An antibody Fv against an ATP synthase delta/epsilon subunit domain

An arginine stood out at the modelled binding site, held by antibody tyrosines and an aspartate. It belonged to the target, the ATP synthase F1 complex delta/epsilon subunit N-terminal domain-containing protein from Bacteroidales. The structures and binding changes described here all came from a computer model's assessment of each variant, not from measurement.

Target sequence: MGTKNIILNLSSPEKALSGVEVQRVTLPGENGRFTVLYGHAPIISTLAEGDILYTAADGKETVQHIKSGFVEVRDNIVSVSAEMQ

Starting antibody: VH: EVQLQESGPSLVKPSQTLSLTCSVTGDSETSVLWSWIRKFPGNKLEYMGYIIYSGSTYYHPSLKSRISITRDTSKNQYYLQLNSVTTEDTATYYCARGFAQYWGQGTSVTVSS VL: DIVLTQSPATLSVTPGDSVSLSCRASQSVSNALHWYQQKSHESPRLLIKYASTLESGIPSRFSGSGSGTDFTLSINSVETEDFGMYFCQQQADDFITFGGGTKLEIK

Predicted complex (target, then binder):
Amino acid sequence: MGTKNIILNLSSPEKALSGVEVQRVTLPGENGRFTVLYGHAPIISTLAEGDILYTAADGKETVQHIKSGFVEVRDNIVSVSAEMQ
Amino acid sequence: EVQLQESGPSLVKPSQTLSLTCSVTGDSETSVLWSWIRKFPGNKLEYMGYIIYSGSTYYHPSLKSRISITRDTSKNQYYLQLNSVTTEDTATYYCARGFAQYWGQGTSVTVSS
Amino acid sequence: DIVLTQSPATLSVTPGDSVSLSCRASQSVSNALHWYQQKSHESPRLLIKYASTLESGIPSRFSGSGSGTDFTLSINSVETEDFGMYFCQQQADDFITFGGGTKLEIK
């Protein structure tokens, strides 16, 4: 068994990610950037314009810019609904 | 194979701006961000900040007022500027691929009058 | 700030010994804890990512364990090329920090 991972879901008019295993995700919260790791407490937050930065299970970093959105974190699942442009 | 080489002055006077260049060769396409890290005498490491391929930058709060990280994508170069240096900025400066996945060779900078 | 405390500061061993290096975080970093090696006159090299995942090209005698606040880097049967500095690094947020290091030296 490798690194404990979280699941990222991202939904927008342009793009959808479903069930992506990631090691971490950093989100542009309205009150500042915050990072979700395995075991993060449940949270719901609105997202400001900025970058979603996530590290895939293989260690590759990926960036997705968003204009706005919201996120729910629960049970090691990060669910983002966003507007990209 | 990715290769990183830092360059710049080895001696800078207090109150001046330290300017360093990271030249990247062999990078085929895949890195989304590049970092600057420094190592002080006594083996203390400090993460300074990073720049995303889009140009967005993120800096350590303690350096936020003095630091600038920029890039020139046509030259595949990444730059560090640190304003108003003091002797406490004497360190070996590294650029790195990703957050700290692969480090350059480092360049030693002394701040002294 | 998340402070990482590494112990011991110096560890003197004979090649062939097995050793464990400790890194403790001032608050939970979950599994976002990485280990680096820096030999004399070389740049740091990533050894272990996310507490326990061995980086490609790193010998299997290196292993990592732990989560939350307590982490261990283990070297099974130290070889002469292993002497040098070892640093832990946390990545729980954008405010990345490093430990003070453990020097592994020949007895």
């Amino acid at each position: 068994m490798g690194t404990k991972n979280i699941i990222l879901n991202l939904s927008s008019p342009e793009k959808a990610l479903s069930g992506v295993e990631v090691q971490r995700v950093t989100l542009p919260g309205e009150n500042g950037r915050f990072t979700v790791l395995y075991g993060h407490a449940p949270i719901i937050s609105t997202l400001a314009e900025g970058d979603i930065l996530y590290t895939a299970a293989d260690g590759k970093e990926t960036v997705q810019h968003i204009k706005s959105g919201f996120v729910e974190v629960r049970d090691n699942i990060v669910s983002v609904s966003a507007e990209m442009q | 194979e990715v290769q990183l080489q830092e360059s710049g002055p080895s001696l800078v006077k207090p109150s001046q701006t330290l300017s360093l260049t990271c030249s990247v060769t062999g990078d085929s396409e895949t890195s989304v961000l590049w970092s600057w890290i420094r190592k002080f005498p006594g083996n203390k490491l400090e993460y300074m900040g990073y720049i995303i391929y889009s140009g967005s930058t993120y800096y350590h709060p303690s350096l936020k007022s003095r630091i600038s990280i920029t890039r020139d994508t046509s030259k595949n170069q990444y730059y560090l500027q640190l304003n108003s240096v003091t002797t406490e900025d004497t360190a070996t400066y590294y650029c790195a691929r990703g957050f700290a996945q692969y480090w350059g060779q480092g360049t030693s900078v002394t701040v002294s009058s | 700030d998340i402070v990482l405390t590494q112990s011991p500061a110096t560890l003197s061993v004979t090649p062939g010994d097995s050793v464990s290096l400790s890194c403790r975080a001032s608050q939970s970093v979950s599994n976002a804890l990485h280990w680096y090696q820096q030999k004399s006159h070389e740049s740091p090299r990533l050894l272990i990512k996310y507490a326990s995942t061995l980086e490609s090209g790193i010998p299997s005698r290196f292993s990592g364990s732990g989560s939350g606040t307590d982490f261990t880097l283990s070297i099974n049967s130290v070889e002469t090329e292993d002497f040098g500095m070892y640093f832990c690094q946390q990545q729980a947020d954008d405010f990345i920090t490093f430990g003070g290091g453990t020097k592994l030296e020949i007895k």

Numbering runs sequentially along each chain. Antibody residues are called heavy or light, and the rest belong to the target.

The site lay mostly on beta strands. Its arginine, Arg33, made hydrogen bonds with heavy Tyr50 and Tyr58 and a salt bridge with light Asp94, while Asp51 bonded to heavy Ser56 and Tyr58. Heavy Val32, Leu33, Ile52 and Phe99 covered a patch formed by Leu53, Val63 and the neighboring acidic side chains. Light Tyr50 and Gln91 met a second arginine, Arg24, and light CDR1 reached Lys4, Leu37 and Tyr38.

The first variant, heavy Q101Y + light D93N, left predicted binding about the same. Heavy position 101, in CDR3, had no lasting contact with the target as either glutamine or tyrosine. Light Asp93 only grazed Arg24 and Thr35, as did the asparagine, so its negative charge seemed to contribute little despite the nearby arginine. The starting design remained the running best.

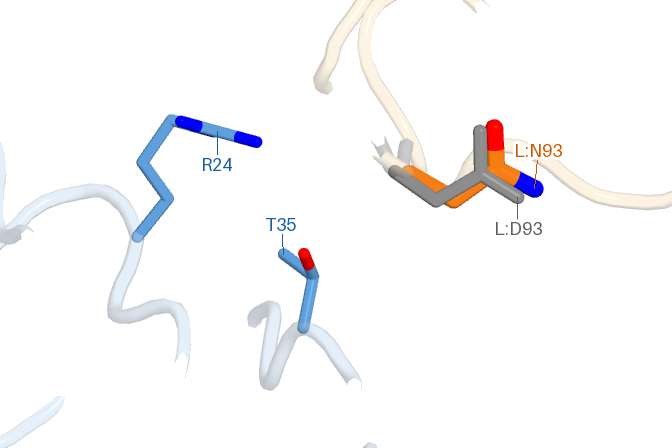
Light D93N near target Arg24 and Thr35, with the old side chain gray, the new one orange and target residues blue. Here and below, any dashes link polar atoms that lie close in one sampled model; the text goes by what most predictions agree on, which may be fewer bonds.

Light T53I + light D94P was predicted to impair binding severely, and the model could no longer place the antibody reliably. Thr53, in light CDR2, had made a hydrogen bond to Thr3, which an isoleucine side chain cannot do. Proline removed the carboxylate that paired with Arg33 and would also constrain the CDR3 backbone. Either change could have been responsible, and neither was kept.

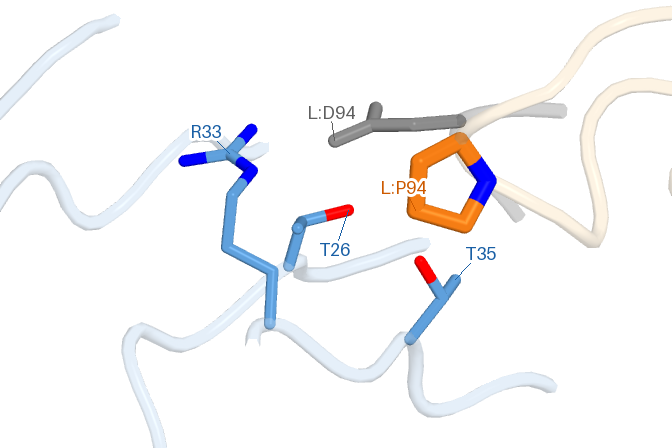
Light D94P, with the variant laid onto the earlier pose, beside target Thr26, Arg33 and Thr35.

With heavy V32K, predicted affinity was far lower. The valine, in CDR1, had rested against Glu61 and Val63. A lysine might look like a good partner for the glutamate, but no dependable complex emerged. The likely reading was that this spot suited a compact side chain better than a long, charged one.

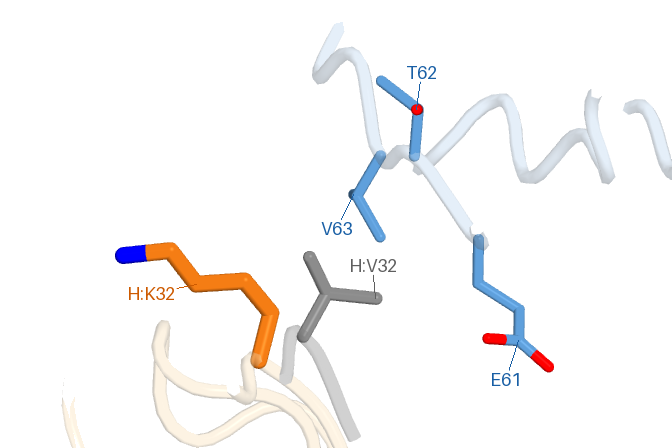
Heavy V32K, with the variant laid onto the earlier pose, beside target Glu61, Thr62 and Val63.

Heavy V32L + heavy Y50W also gave much weaker predicted binding, with an uncertain placement. Leucine kept position 32 nonpolar but lengthened it and moved its branch point. Tryptophan replaced a CDR2 tyrosine that both touched Leu53 and bonded to Arg33, adding bulk and removing the hydroxyl. Crowding was plausible at either position, so this variant did not show that leucine alone was harmful.

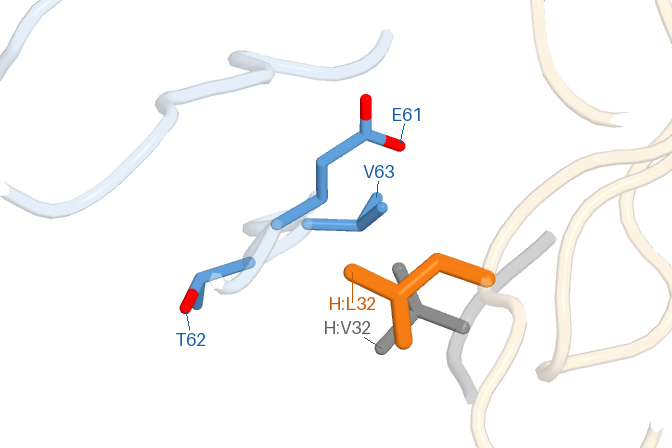
Heavy V32L beside target Glu61, Thr62 and Val63.

Predicted affinity fell sharply for heavy L33Y + heavy Y58R, and the binding mode was left unresolved. Leu33 had made a nonpolar contact with Leu53, where a tyrosine would need more room. Tyr58 had lain against Arg33 and made hydrogen bonds to it and to Asp51. An arginine there could suit the aspartate but would face another positive charge. The two effects could not be separated.

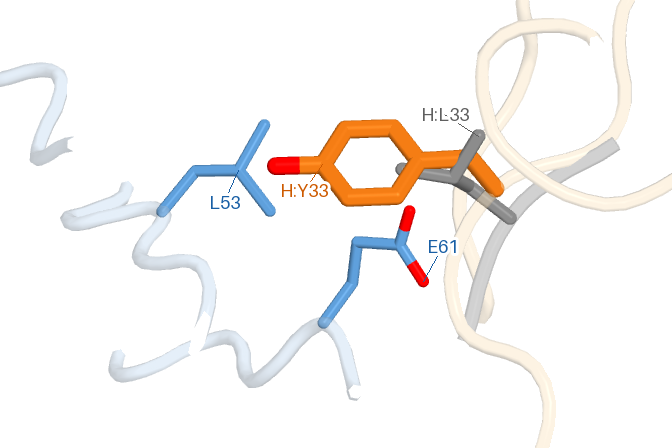
Heavy L33Y, with the variant laid onto the earlier pose, beside target Leu53 and Glu61.

The next variant, heavy I52T + heavy G98L, was predicted to bind far more weakly. Ile52 had spanned Asp51 and Val63, and threonine offered less nonpolar surface to cover them. Gly98 had no regular target contact, but it directly preceded Phe99, and a side chain there might disturb the short CDR3 loop. With no trustworthy pose for the variant, both explanations remained inferences.

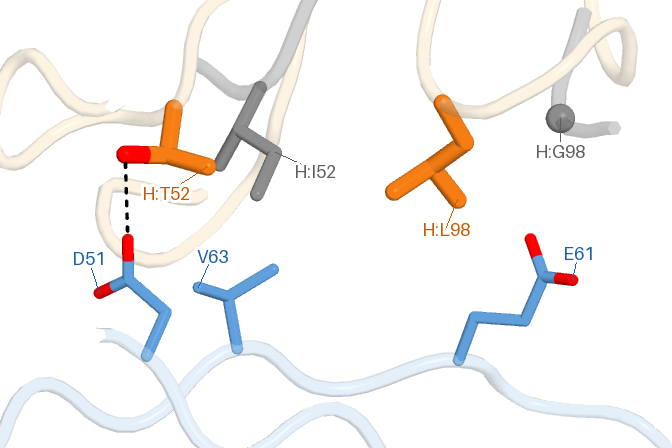
Heavy I52T and heavy G98L with target Asp51, Glu61 and Val63.

Light F95N made no appreciable difference to predicted affinity. Although it sat next to Asp94 in CDR3, neither the phenylalanine nor the asparagine engaged the target consistently, which probably explained why so large a chemical change was tolerated. It was not carried forward.

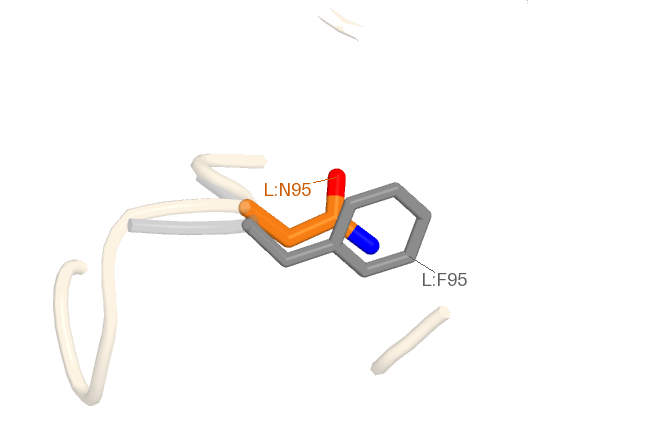
Light F95N, with no target residue close enough to be drawn.

Heavy F99D was predicted to impair binding greatly, leaving the model unsure where the antibody sat. The CDR3 phenylalanine had lain against Leu53 and Glu61. Aspartate took away that broad nonpolar face and would put a negative charge beside a leucine and a glutamate. As a single change, it showed that this position mattered to the prediction, though not whether losing the ring or gaining the charge cost more.

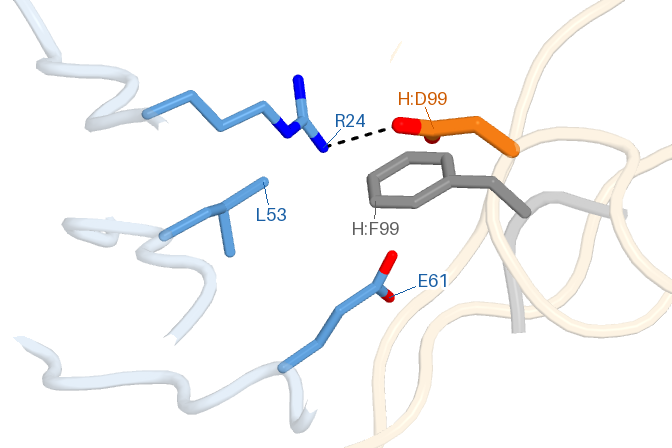
Heavy F99D with target Arg24, Leu53 and Glu61.

For heavy G98V + light Y50N, predicted binding was again much weaker, and no reliable arrangement was found. The light CDR2 tyrosine had stretched across Thr3, Gln23 and Arg24, a surface that asparagine is probably too small to cover. Heavy Gly98 had now been replaced in two poorly ranked variants, which fitted a need for glycine, but each time a contacting residue had changed too.

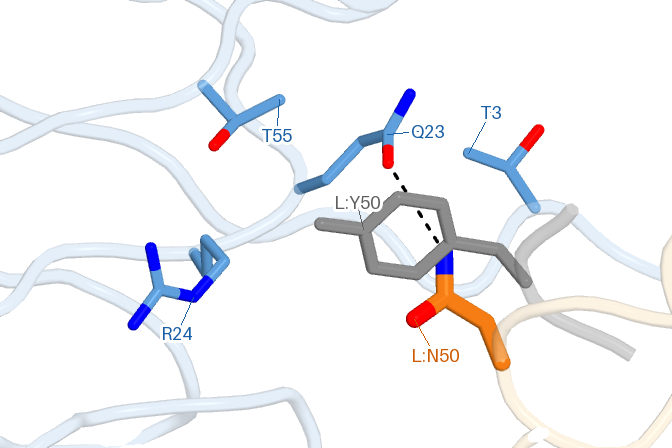
Light Y50N with target Thr3, Gln23, Arg24 and Thr55.

Light A92S left predicted affinity essentially unchanged. The CDR3 alanine brushed Thr35 and Leu37, and serine made similarly faint contact with those residues and Arg24. Its hydroxyl found no steady partner on the target. The starting design was still the running best.

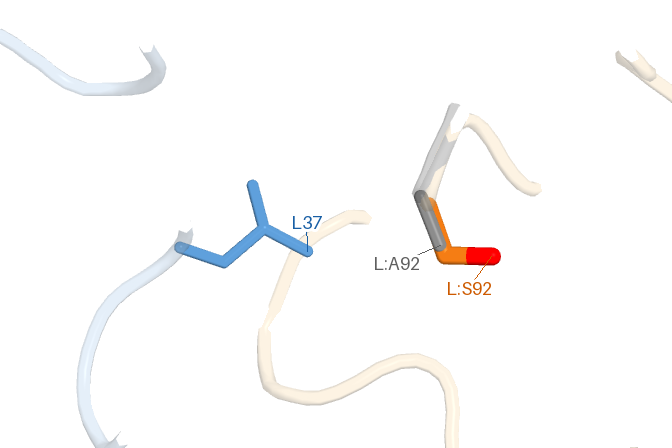
Light A92S beside target Leu37.

Heavy S31N + light Q91L was predicted to improve binding. Heavy Ser31 had made no sustained contact, whereas the asparagine lightly touched Glu61, Thr62 and Val63. Light Leu91 did what the glutamine had done, lying against Arg24 and bonding to it through its own backbone. The amide was evidently dispensable, and leucine may have suited the aliphatic stem of the arginine.

The interface also shifted elsewhere. Heavy Glu29 gained a salt bridge with Lys60, heavy Phe99 reached Arg24, and light Lys49, a framework residue, bonded to the backbone of Asp58. Heavy Val32 lost its contacts with Glu61 and Val63. The gain may have come from this resettling, and neither change could be credited alone. Both were carried forward in the new running best.

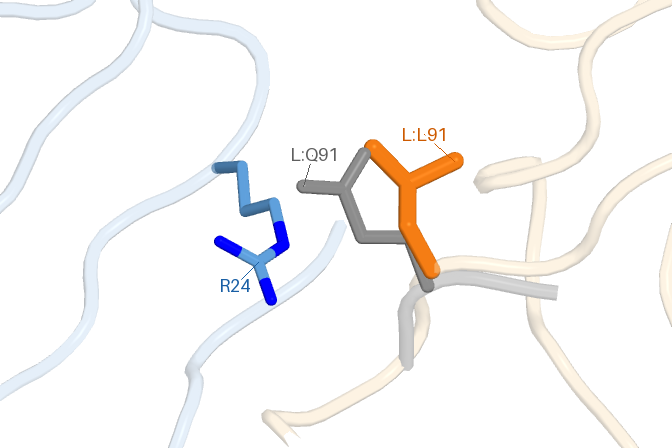
Light Q91L beside target Arg24.

On that background, heavy N31R + heavy Y58R had a far lower predicted affinity. Heavy Arg31 went beyond the asparagine's glancing contacts to make a backbone-to-backbone hydrogen bond with Val63. Heavy Arg58 still lay against Arg33, but the tyrosine's hydrogen bond had given way to two positive charges close together. Light Leu91 also lost its packing against Arg24. Repulsion seemed the likeliest cause, and the new backbone bond did not compensate. The pair was dropped.

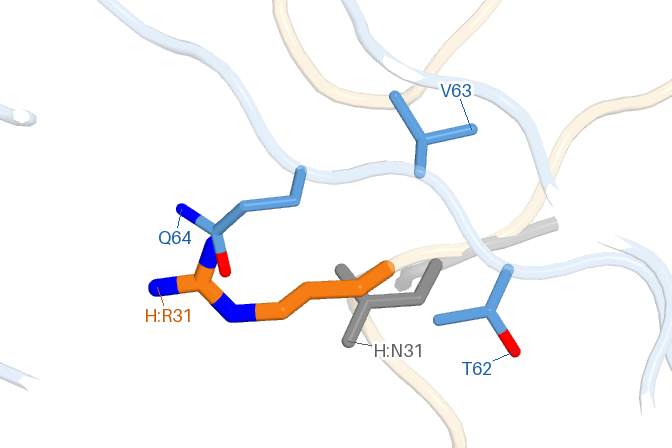
Heavy N31R with target Thr62, Val63 and Gln64.

Light D93E + light D94G was predicted to weaken binding drastically, with no credible docking. In the running best, light Asp93 made a backbone hydrogen bond to Arg24, which glutamate could in principle preserve. Glycine, however, removed the salt bridge to Arg33, and a longer acid next door apparently could not stand in. Both variants lacking light Asp94 had fared badly, pointing to that bridge, although neither tested it alone.

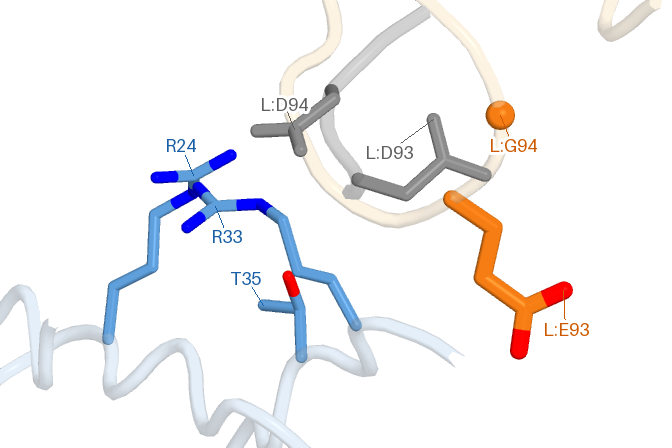
Light D93E and light D94G, with the variant laid onto the earlier pose, beside target Arg24, Arg33 and Thr35.

With heavy T30G, predicted binding was stronger. Neither threonine nor glycine at this CDR1 position held a contact with the target, so local contacts did not explain the result. Two residues along, heavy Val32 regained Glu61 and Val63, while heavy Tyr53 lost contact with Val63. Glycine may have freed the loop to seat the valine again. This variant became the running best.

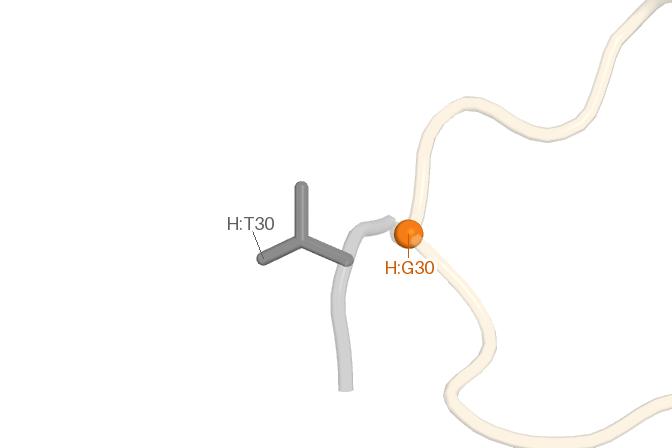
Heavy T30G, with the old antibody laid onto the new pose and no target residue close enough to be drawn.

Heavy Y58R on its own was predicted to impair binding heavily. The arginine again lay against Arg33, replacing a hydrogen bond with a like-charge encounter, and heavy Val32 lost contact with Val63. A neutral ring with a hydroxyl appeared to suit Arg33 much better. This change might have been enough to account for both earlier pairs that contained it, leaving heavy L33Y and heavy N31R unjudged. It was not kept.

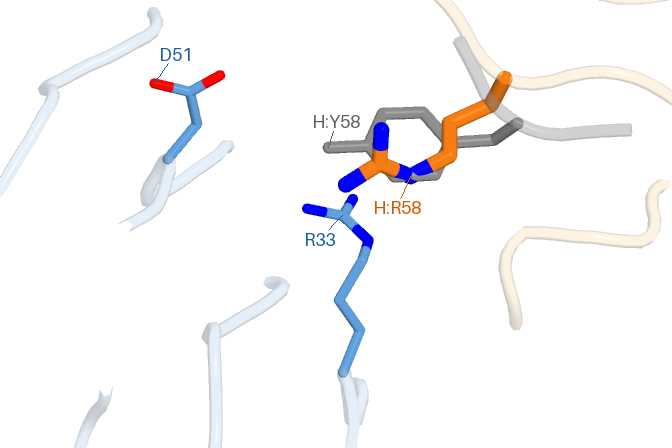
Heavy Y58R with target Arg33 and Asp51.

The best design overall carried heavy T30G + heavy S31N + light Q91L. Its predicted binding was far stronger than that of the starting antibody, and its interface was modelled with confidence.

Final antibody: VH: EVQLQESGPSLVKPSQTLSLTCSVTGDSEGNVLWSWIRKFPGNKLEYMGYIIYSGSTYYHPSLKSRISITRDTSKNQYYLQLNSVTTEDTATYYCARGFAQYWGQGTSVTVSS VL: DIVLTQSPATLSVTPGDSVSLSCRASQSVSNALHWYQQKSHESPRLLIKYASTLESGIPSRFSGSGSGTDFTLSINSVETEDFGMYFCQQLADDFITFGGGTKLEIK

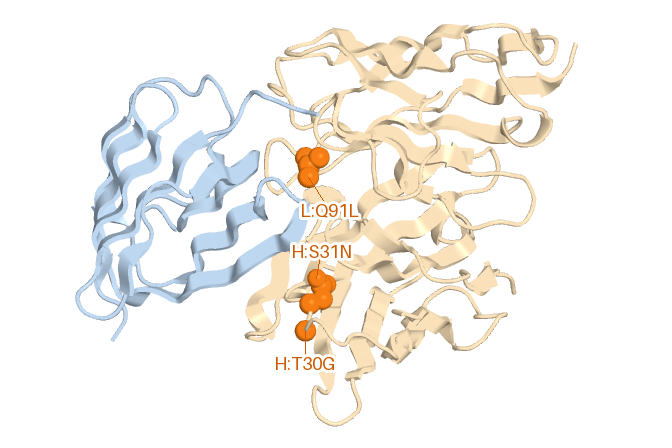
The whole final complex, with the target pale blue, the antibody pale orange and side chains that differ from the start as orange spheres.

Taken together, the predictions favored meeting Arg33 with tyrosines at heavy 50 and 58 and an aspartate at light 94, with heavy Ser54 and Ser56 offering hydroxyls to Asp51. Over Leu53, Glu61 and Val63 they favored nonpolar side chains: a compact valine at heavy 32, leucine at 33, isoleucine at 52 and a phenylalanine at 99. Arg24 was served by that same ring, by light Tyr50 and Leu91, and by backbone bonds from light 91 and 93. Light Ser30, Asn31, Ala32 and Lys49 held the surrounding loops, though they were never varied.

The clearest things to avoid, each predicted from a single change, were arginine at heavy 58, lysine at heavy 32 and aspartate at heavy 99. Paired changes argued more tentatively against losing light Asp94 or Tyr50, or adding a side chain at heavy Gly98. Light 92, 93 and 95 and heavy 101 tolerated some substitution without predicted benefit. The predictions favored keeping the central side chains and adjusting their neighbors, with glycine at heavy 30 and, as a pair, asparagine at heavy 31 and leucine at light 91.